Scientist: The target is a response regulatory domain-containing protein, and the design is a 65-residue minibinder.

Target sequence: MSSHYRFRPIEILLVEDSPSDANLIQISFKQAKIANNLHWVEDGETALDYLLQQGDYANTPRPDLIVLDLNLPGMDGQEVLTSVKSDPTLKRIPVIVLTTSEDEEDILKSYELNANCYITKPIDIQQFMRMVQLLEEFWLAAVQLPSE

Starting binder: MKKKKRKIKYYKLRINKGQPLTLIEIIENEEEYKRFKKFVEKVKDVFELDEGDELTVEKKEKEVQ

A model of the two together, with the target as the first chain:
């Protein structure tokens, strides 16, 4: 039983069109030490509906963290990122971008530094789990508010 | 006048243990920087880095609009 007076699971929105990658990420977050609820959507339009609590998502929890794969069908992942960071109610939510590019210059040029973190997308489960461990150390712990 | 240039400070981490992983962290304030320093100290444990593995950390700046 958790009796942390202001502690609750961290709400994470995962935007990822690949079911196999989404599954690996889901497995990795289930094994994370910090309690979390991972919500997966497959495209950018759905991600914005989720974040703006529109339609079928009117009662969804507001995410504490967004994990965004930019290689999305339809609406470009950059458009999702720009929309989040231009909206006063959403812009404070950290966005962690998964990218296939390893070239720093291409990453910075293409994405205009709107995200909080860019990570090269892992290709196997071991690296996905290590990615989640890194996010725990830096981002998940940071989104939990200390309260005494 | 109508455009405002900003300098963004960021850190590039490259971690090579089998598959290379590159991570670019945007640091916007002192509190985030303090957490980032603690994070870098823990990377070796998280990735179980040994003598044959590589970790580089570079501090950089870039102008953006």
């Amino acid at each position: 039983m958790s009796s942390h007076y202001r502690f609750r699971p961290i709400e994470i929105l995962l935007v990822e069109d690949s079911p196999s990658d989404a599954n690996l990420i889901q497995i990795s977050f289930k094994q994370a030490k910090i309690a979390n609820n991972l919500h997966w959507v497959e495209d950018g339009e759905t991600a914005l509906d989720y974040l703006l609590q529109q339609g079928d998502y009117a009662n969804t929890p507001r995410p504490d963290l967004i994990v965004l794969d930019l290689n999305l069908p339809g609406m470009d992942g950059q458009e999702v990122l720009t929309s989040v960071k231009s909206d006063p109610t959403l812009k404070r939510i950290p966005v962690i971008v998964l990218t296939t590019s390893e070239d720093e210059e291409d990453i910075l040029k293409s994405y205009e530094l709107n995200a909080n973190c860019y990570i090269t997308k892992p290709i196997d489960i071991q690296q996905f789990m290590r990615m989640v461990q890194l996010l725990e150390e830096f981002w998940l712990a940071a989104v939990q508010l200390p309260s005494e | 006048m109508k455009k405002k240039k900003r300098k963004i400070k960021y850190y590039k981490l490259r971690i090579n243990k089998g598959q290379p992983l590159t991570l670019i962290e945007i640091i916007e304030n002192e509190e985030e920087y303090k957490r980032f320093k603690k994070f870098v100290e823990k990377v070796k444990d998280v990735f179980e880095l040994d003598e044959g593995d590589e970790l580089t950390v570079e501090k950089k700046e870039k102008e953006v609009q």

Where do they meet?

Colleague: The binder's second strand pairs with the target's edge from Asn116 to Thr120. Its helix lies against the target helix bearing Leu134 and Phe138, while its outer strands reach the target's Glu104 and Leu108. All structures and binding effects here come from computer prediction, not laboratory measurement.

Scientist: Each swap is in the binder and is judged against the baseline, the leading design at that point. Can glutamine 19 to leucine be regarded as beneficial?

Colleague: No, it is predicted to be detrimental. This loop glutamine rests against the target's Ile123 and Gln127, and with leucine no reliable complex emerges. The position may prefer a polar side chain.

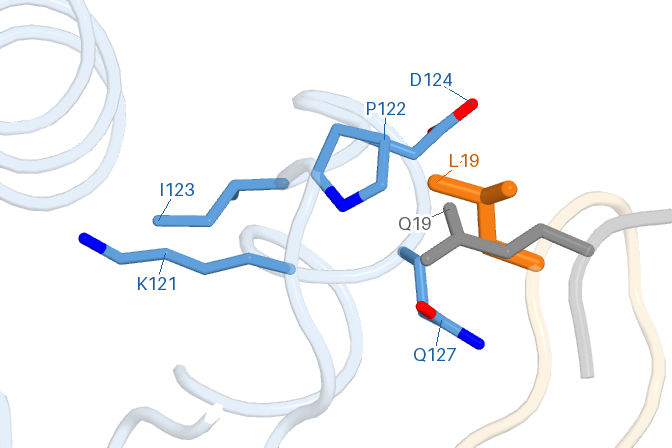
Glutamine 19 to leucine near the target's Ile123 and Gln127, with the old side chain gray, the new one orange and target residues blue. Each close-up shows one of several predicted models, with close polar atoms joined by dashes; some don't hold up in repeat predictions, and the text doesn't count them.

Scientist: In which direction does glutamine 19 to glutamate push binding?

Colleague: Nowhere; predicted binding stays put. Glutamate trades the packing for a backbone hydrogen bond with the target's Gln127, apparently an even exchange. We keep glutamine.

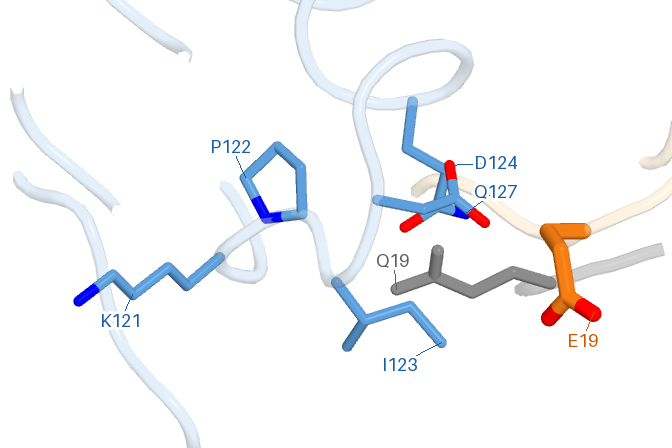
Glutamine 19 to glutamate near the target's Ile123 and Gln127.

Scientist: Does phenylalanine 47 to leucine favour binding or disfavour it?

Colleague: It favours it in the prediction, so this becomes the baseline. The helix residue still touches the target's Arg130 and Leu134 and now reaches Gln133. A smaller, branched side chain may settle more easily against that helix.

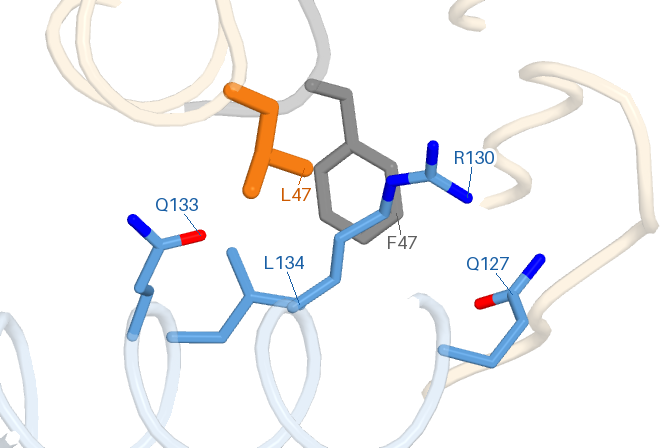
Phenylalanine 47 to leucine beside the target's Arg130, Gln133 and Leu134.

Scientist: Is phenylalanine 39 to methionine helpful?

Colleague: No, it is modelled as harmful. From the binder's helix, the ring spans the target's Leu134, Glu137 and Phe138, whereas methionine keeps only Phe138. The binder's Glu25 also loses its contacts, so the ring may support the surrounding packing.

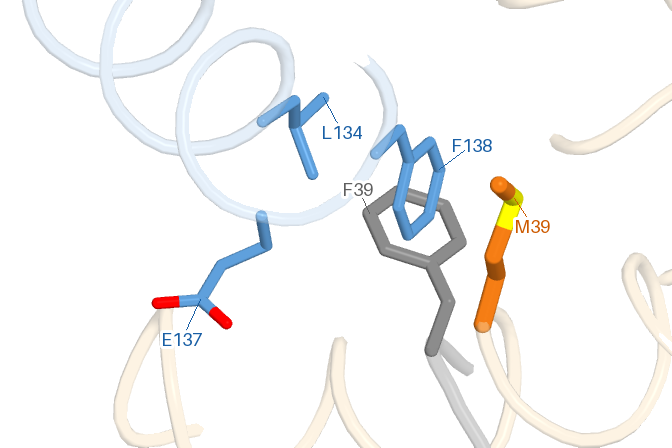
Phenylalanine 39 to methionine beside the target's Leu134, Glu137 and Phe138.

Scientist: Which way does glutamate 25 to lysine move binding?

Colleague: Sharply upward in the prediction, giving a new baseline. On the pairing strand, glutamate lies against the target's Cys117, Phe138 and Trp139. Lysine retains the aromatic contacts and hydrogen-bonds to the backbone of Asn116. Removing a carboxylate from this greasy patch probably helps, and lysine's hydrocarbon stem suits it better.

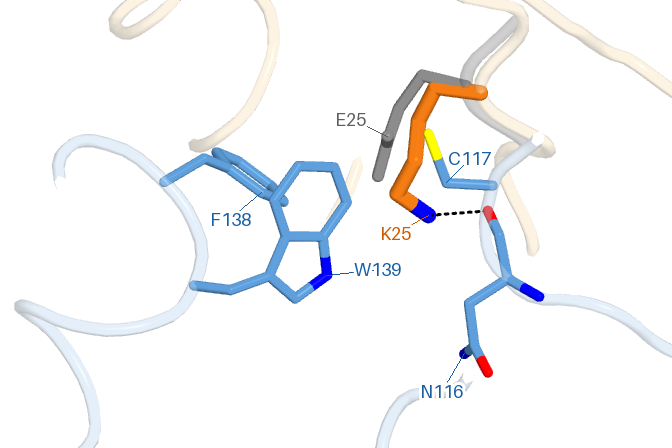
Glutamate 25 to lysine among the target's Asn116, Cys117, Phe138 and Trp139.

Scientist: Does isoleucine 15 to glutamate work for binding or against it?

Colleague: Strongly against it, by prediction. This first-strand isoleucine only grazes the target's Leu134, yet glutamate leaves no trustworthy docking. So marginal a contact hardly explains that; perhaps the charge disturbs the binder's own core.

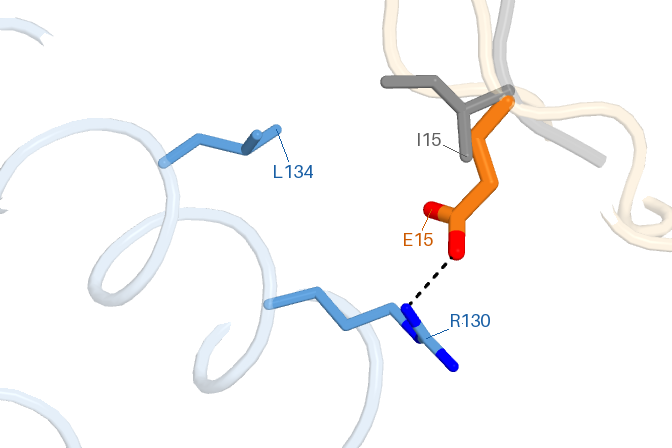
Isoleucine 15 to glutamate near the target's Arg130 and Leu134.

Scientist: Is it beneficial to combine glutamine 19 to lysine, leucine 23 to phenylalanine and phenylalanine 39 to isoleucine?

Colleague: No, the predicted loss is large. Lys19 makes a salt bridge with the target's Glu102, and Phe23, on the pairing strand, adds Leu134 and Phe138 to its neighbours. But Ile39 lets go of the target's Leu134, and the binder's Lys17 and Leu21 lose their hold on Arg130 and Ile119. This variant alone can't assign the blame.

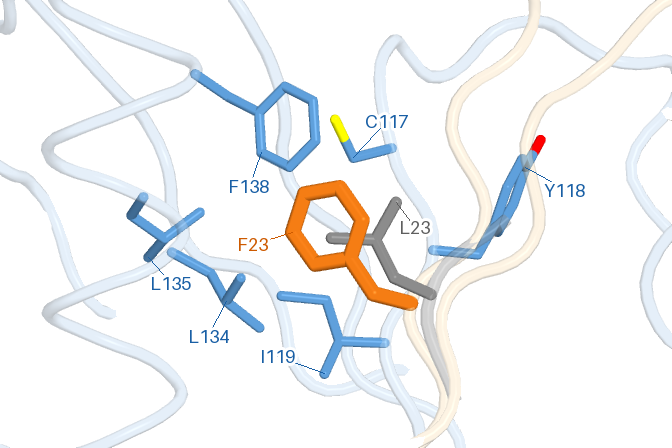
Leucine 23 to phenylalanine near the target's Cys117, Ile119, Leu134 and Phe138.

Scientist: Where does phenylalanine 39 to isoleucine take binding by itself?

Colleague: Far downward in the model, enough that it could account for the previous result. Isoleucine touches the target's Glu137 and Phe138 but misses Leu134, and the binder's Lys25 loses Asn116 and Phe138. With these neighbours, the shorter side chain seems unable to replace the ring.

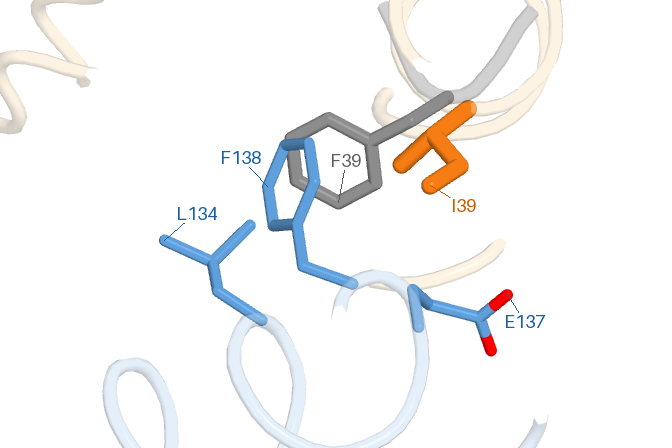
Phenylalanine 39 to isoleucine beside the target's Leu134, Glu137 and Phe138.

Scientist: Do leucine 21 to tyrosine, phenylalanine 39 to methionine and valine 43 to phenylalanine together favour binding?

Colleague: They are predicted to disfavour it heavily, with no dependable placement of the binder. In the baseline, the strand's Leu21 meets the target's Ile119, and the helix's Val43 meets Leu134. Rings might crowd those spots, but neither is tried separately, and Met39 is already unfavourable alone.

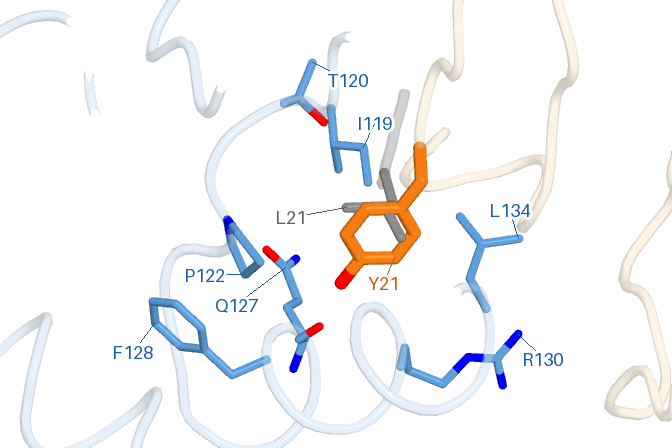
Leucine 21 to tyrosine near the target's Ile119, Pro122 and Gln127.

Scientist: Can lysine 62 to isoleucine be counted as a gain?

Colleague: No, computed binding falls. On the third strand, lysine just brushes the target's Glu105 and Leu108. Isoleucine settles against Glu105 only, while the binder's Lys60 loses packing with Glu104. Giving up a positive charge near those acids may cost more than this contact repays.

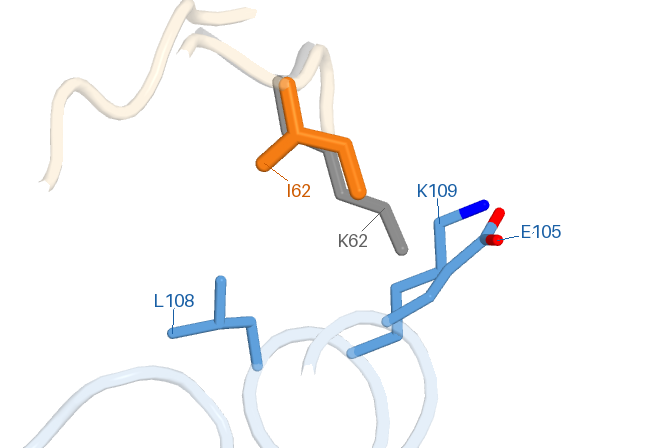
Lysine 62 to isoleucine near the target's Glu105, Leu108 and Lys109.

Scientist: In which direction does phenylalanine 36 to tyrosine send binding?

Colleague: Steeply downward, the prediction says, with no credible complex. This helix residue leans on the target's Phe138. Tyrosine adds only a hydroxyl, which may find no room or partner in this baseline's packing.

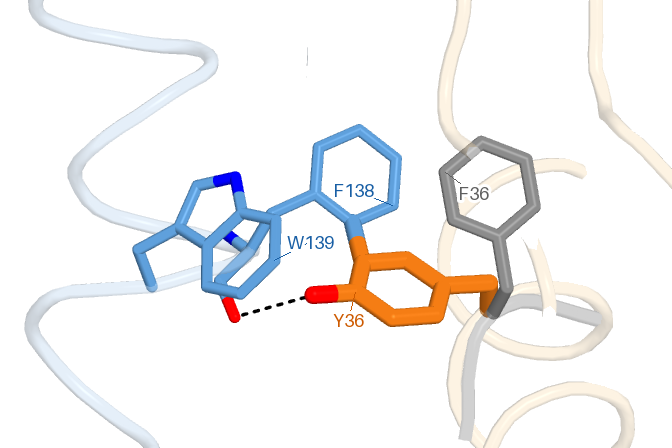
Phenylalanine 36 to tyrosine near the target's Phe138 and Trp139.

Scientist: Does phenylalanine 36 to methionine help or hinder?

Colleague: It is expected to hinder. Methionine still touches the target's Phe138, but the binder's Val46 loses a backbone hydrogen bond with Gln133. A flexible chain may brace the helix less well than a ring.

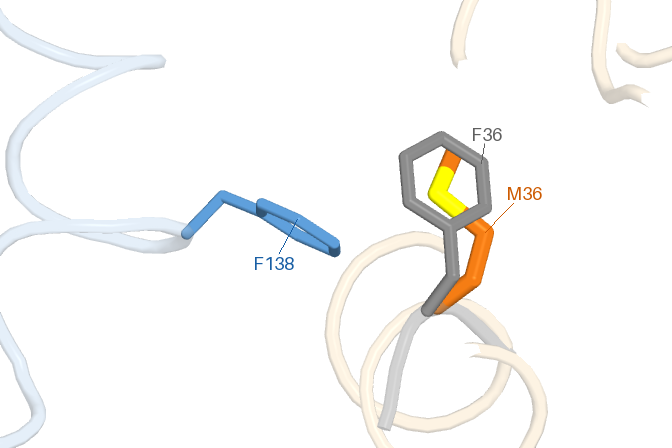
Phenylalanine 36 to methionine beside the target's Phe138.

Scientist: Is leucine 23 to glutamate good for engaging the target?

Colleague: No, it is predicted to be very damaging, and the binder finds no convincing position. Leucine sits against the target's Cys117 and Ile119, where a carboxylate would probably shed its water without gaining a compensating charge.

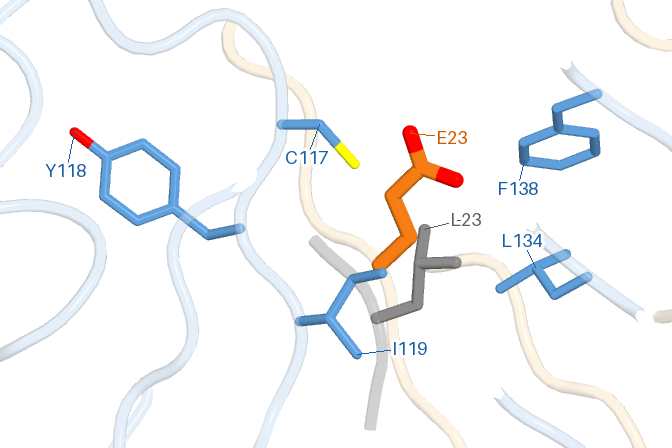
Leucine 23 to glutamate near the target's Cys117, Ile119 and Leu134.

Scientist: Which way does lysine 12 to arginine shift binding?

Colleague: It stays about level in the model. Either residue forms a salt bridge from the first strand to the target's Glu104, so charge seems to matter more than shape. Lysine stays.

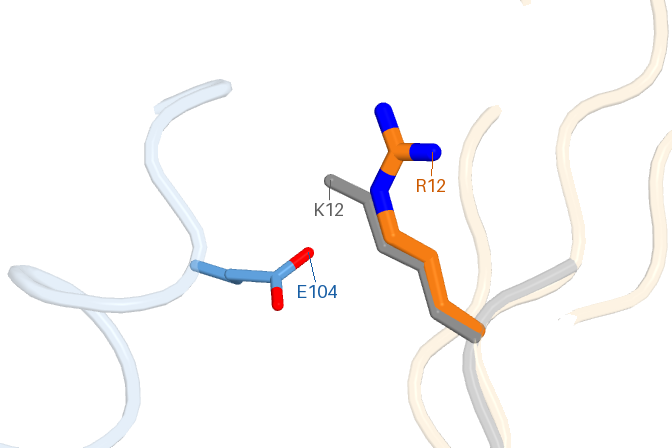
Lysine 12 to arginine beside the target's Glu104.

Scientist: Do lysine 25 to leucine, phenylalanine 39 to methionine and leucine 47 to phenylalanine favour binding or disfavour it?

Colleague: Together they disfavour predicted binding. Leu25 touches the target's Cys117 and Phe138 but gives up Trp139 and the Asn116 hydrogen bond. Met39 loses the target's Phe138, and Phe47 loses Gln133. Those last residues each fare worse in earlier comparisons, so this says little about Leu25.

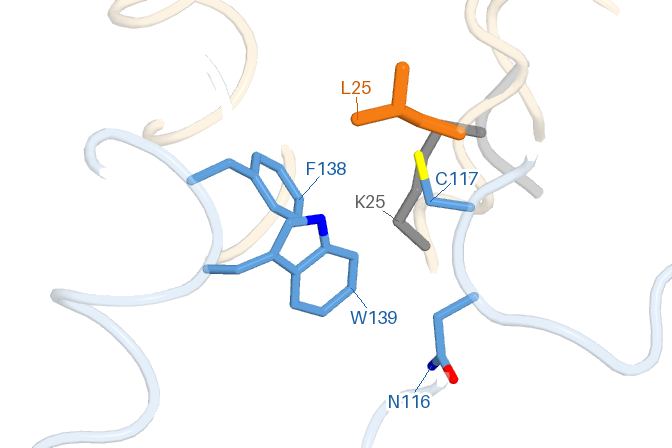
Lysine 25 to leucine among the target's Asn116, Cys117, Phe138 and Trp139.

Scientist: Can lysine 25 to leucine, phenylalanine 39 to isoleucine and lysine 62 to isoleucine be regarded as beneficial together?

Colleague: Yes, predicted binding improves, and all three enter the baseline. Leu25 meets the target's Cys117 and Phe138, Ile39 meets Glu137 and Phe138, and Ile62 now spans Glu105, Leu108 and Lys109. The binder's Phe36 also gains Trp139, and its Val40 gains Phe138.

Scientist: Even though both isoleucines are setbacks alone?

Colleague: Yes. Perhaps Ile39 unsettles a lysine at 25, while leucine there lets the nonpolar cluster repack. Leu25 is never tried alone, though, so the credit belongs to the combination.

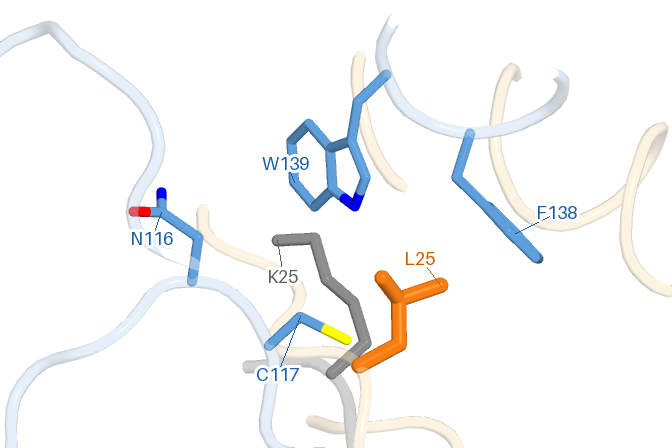
Lysine 25 to leucine near the target's Asn116, Cys117, Phe138 and Trp139.

Scientist: Where does phenylalanine 36 to tyrosine push binding on this baseline?

Colleague: Nowhere much, in the prediction. Tyrosine keeps the target's Phe138 and loses Trp139. The repacked surroundings may accommodate a hydroxyl that was so costly before, but without a gain we keep phenylalanine.

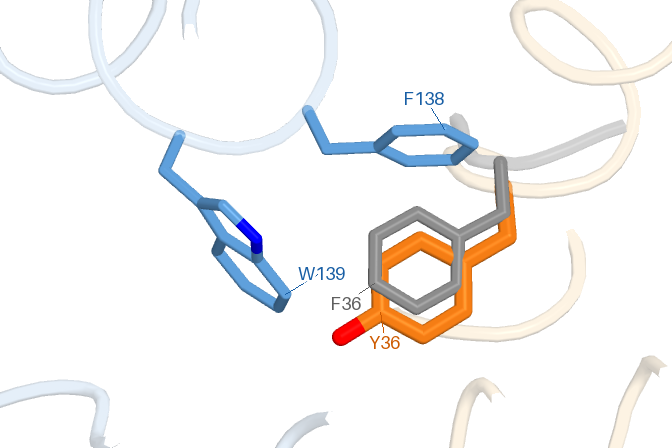
Phenylalanine 36 to tyrosine beside the target's Phe138 and Trp139.

Scientist: Do glutamine 19 to lysine, leucine 23 to phenylalanine and phenylalanine 36 to tyrosine jointly favour binding?

Colleague: They disfavour it in the model. Lys19 gives up packing with the target's Gln127, Phe23 extends beyond Ile119 to Met131 and Leu134, and Tyr36 loses Trp139. The binder's Arg14 also loses its salt bridge with Glu102, and its Lys17 leaves Arg130. Since Tyr36 alone is neutral here, suspicion falls on the other swaps, though we can't separate them.

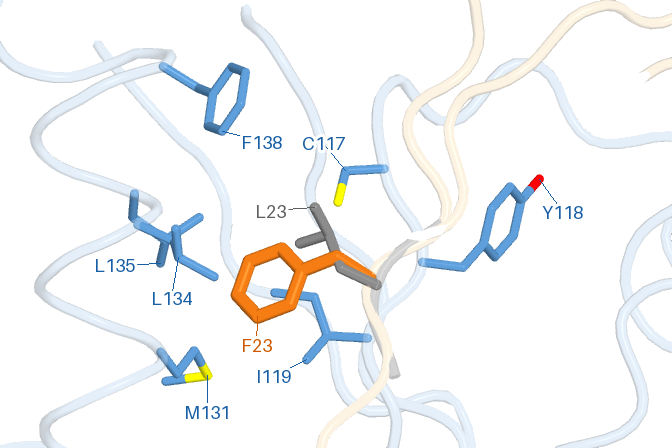
Leucine 23 to phenylalanine near the target's Ile119, Met131 and Leu134.

Scientist: Which design comes out on top?

Colleague: The one carrying glutamate 25 to leucine, phenylalanine 39 to isoleucine, phenylalanine 47 to leucine and lysine 62 to isoleucine. It is predicted to bind far better than the start, with a confidently modelled interface.

Final binder: MKKKKRKIKYYKLRINKGQPLTLILIIENEEEYKRFKKIVEKVKDVLELDEGDELTVEKKEIEVQ

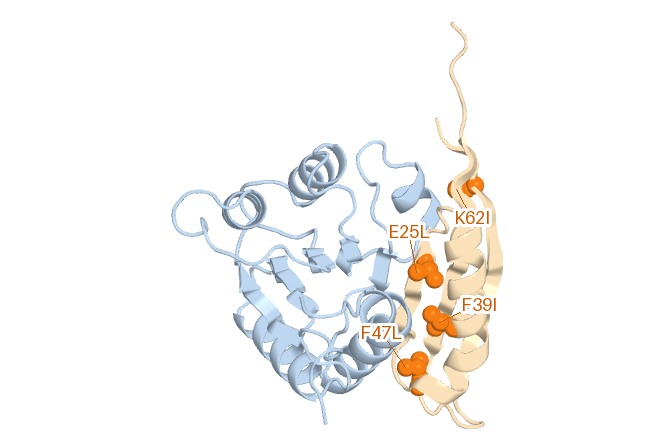
The whole final complex, with the target pale blue, the binder pale orange and side chains that differ from the start as orange spheres.

Scientist: So what does this target want from a binder?

Colleague: The predictions favour a paired strand with nonpolar packing beside it. The binder's Thr22, Ile24 and Ile26 make backbone hydrogen bonds to the target's Thr120, Tyr118 and Asn116. Leucines at binder positions 21, 23 and 25 cover the target's Ile119, Cys117 and Phe138. The binder's helix adds a ring at 36 and Ile39 against Phe138, with Val43 and Leu47 against Leu134.

At the edges, they favour a polar residue at binder position 19 and a positive one at 12, facing the target's Glu104. Isoleucines at 39 and 62 pay off only together with Leu25; otherwise phenylalanine and lysine are preferred there.

They argue against glutamate at binder positions 15, 23 and 25, leucine at 19, and methionine at 36 or 39. Variants adding rings at 21, 23 or 43 also fare poorly, though only mixed with other swaps. Above all, the side chains around the target's Phe138 seem best chosen as a set.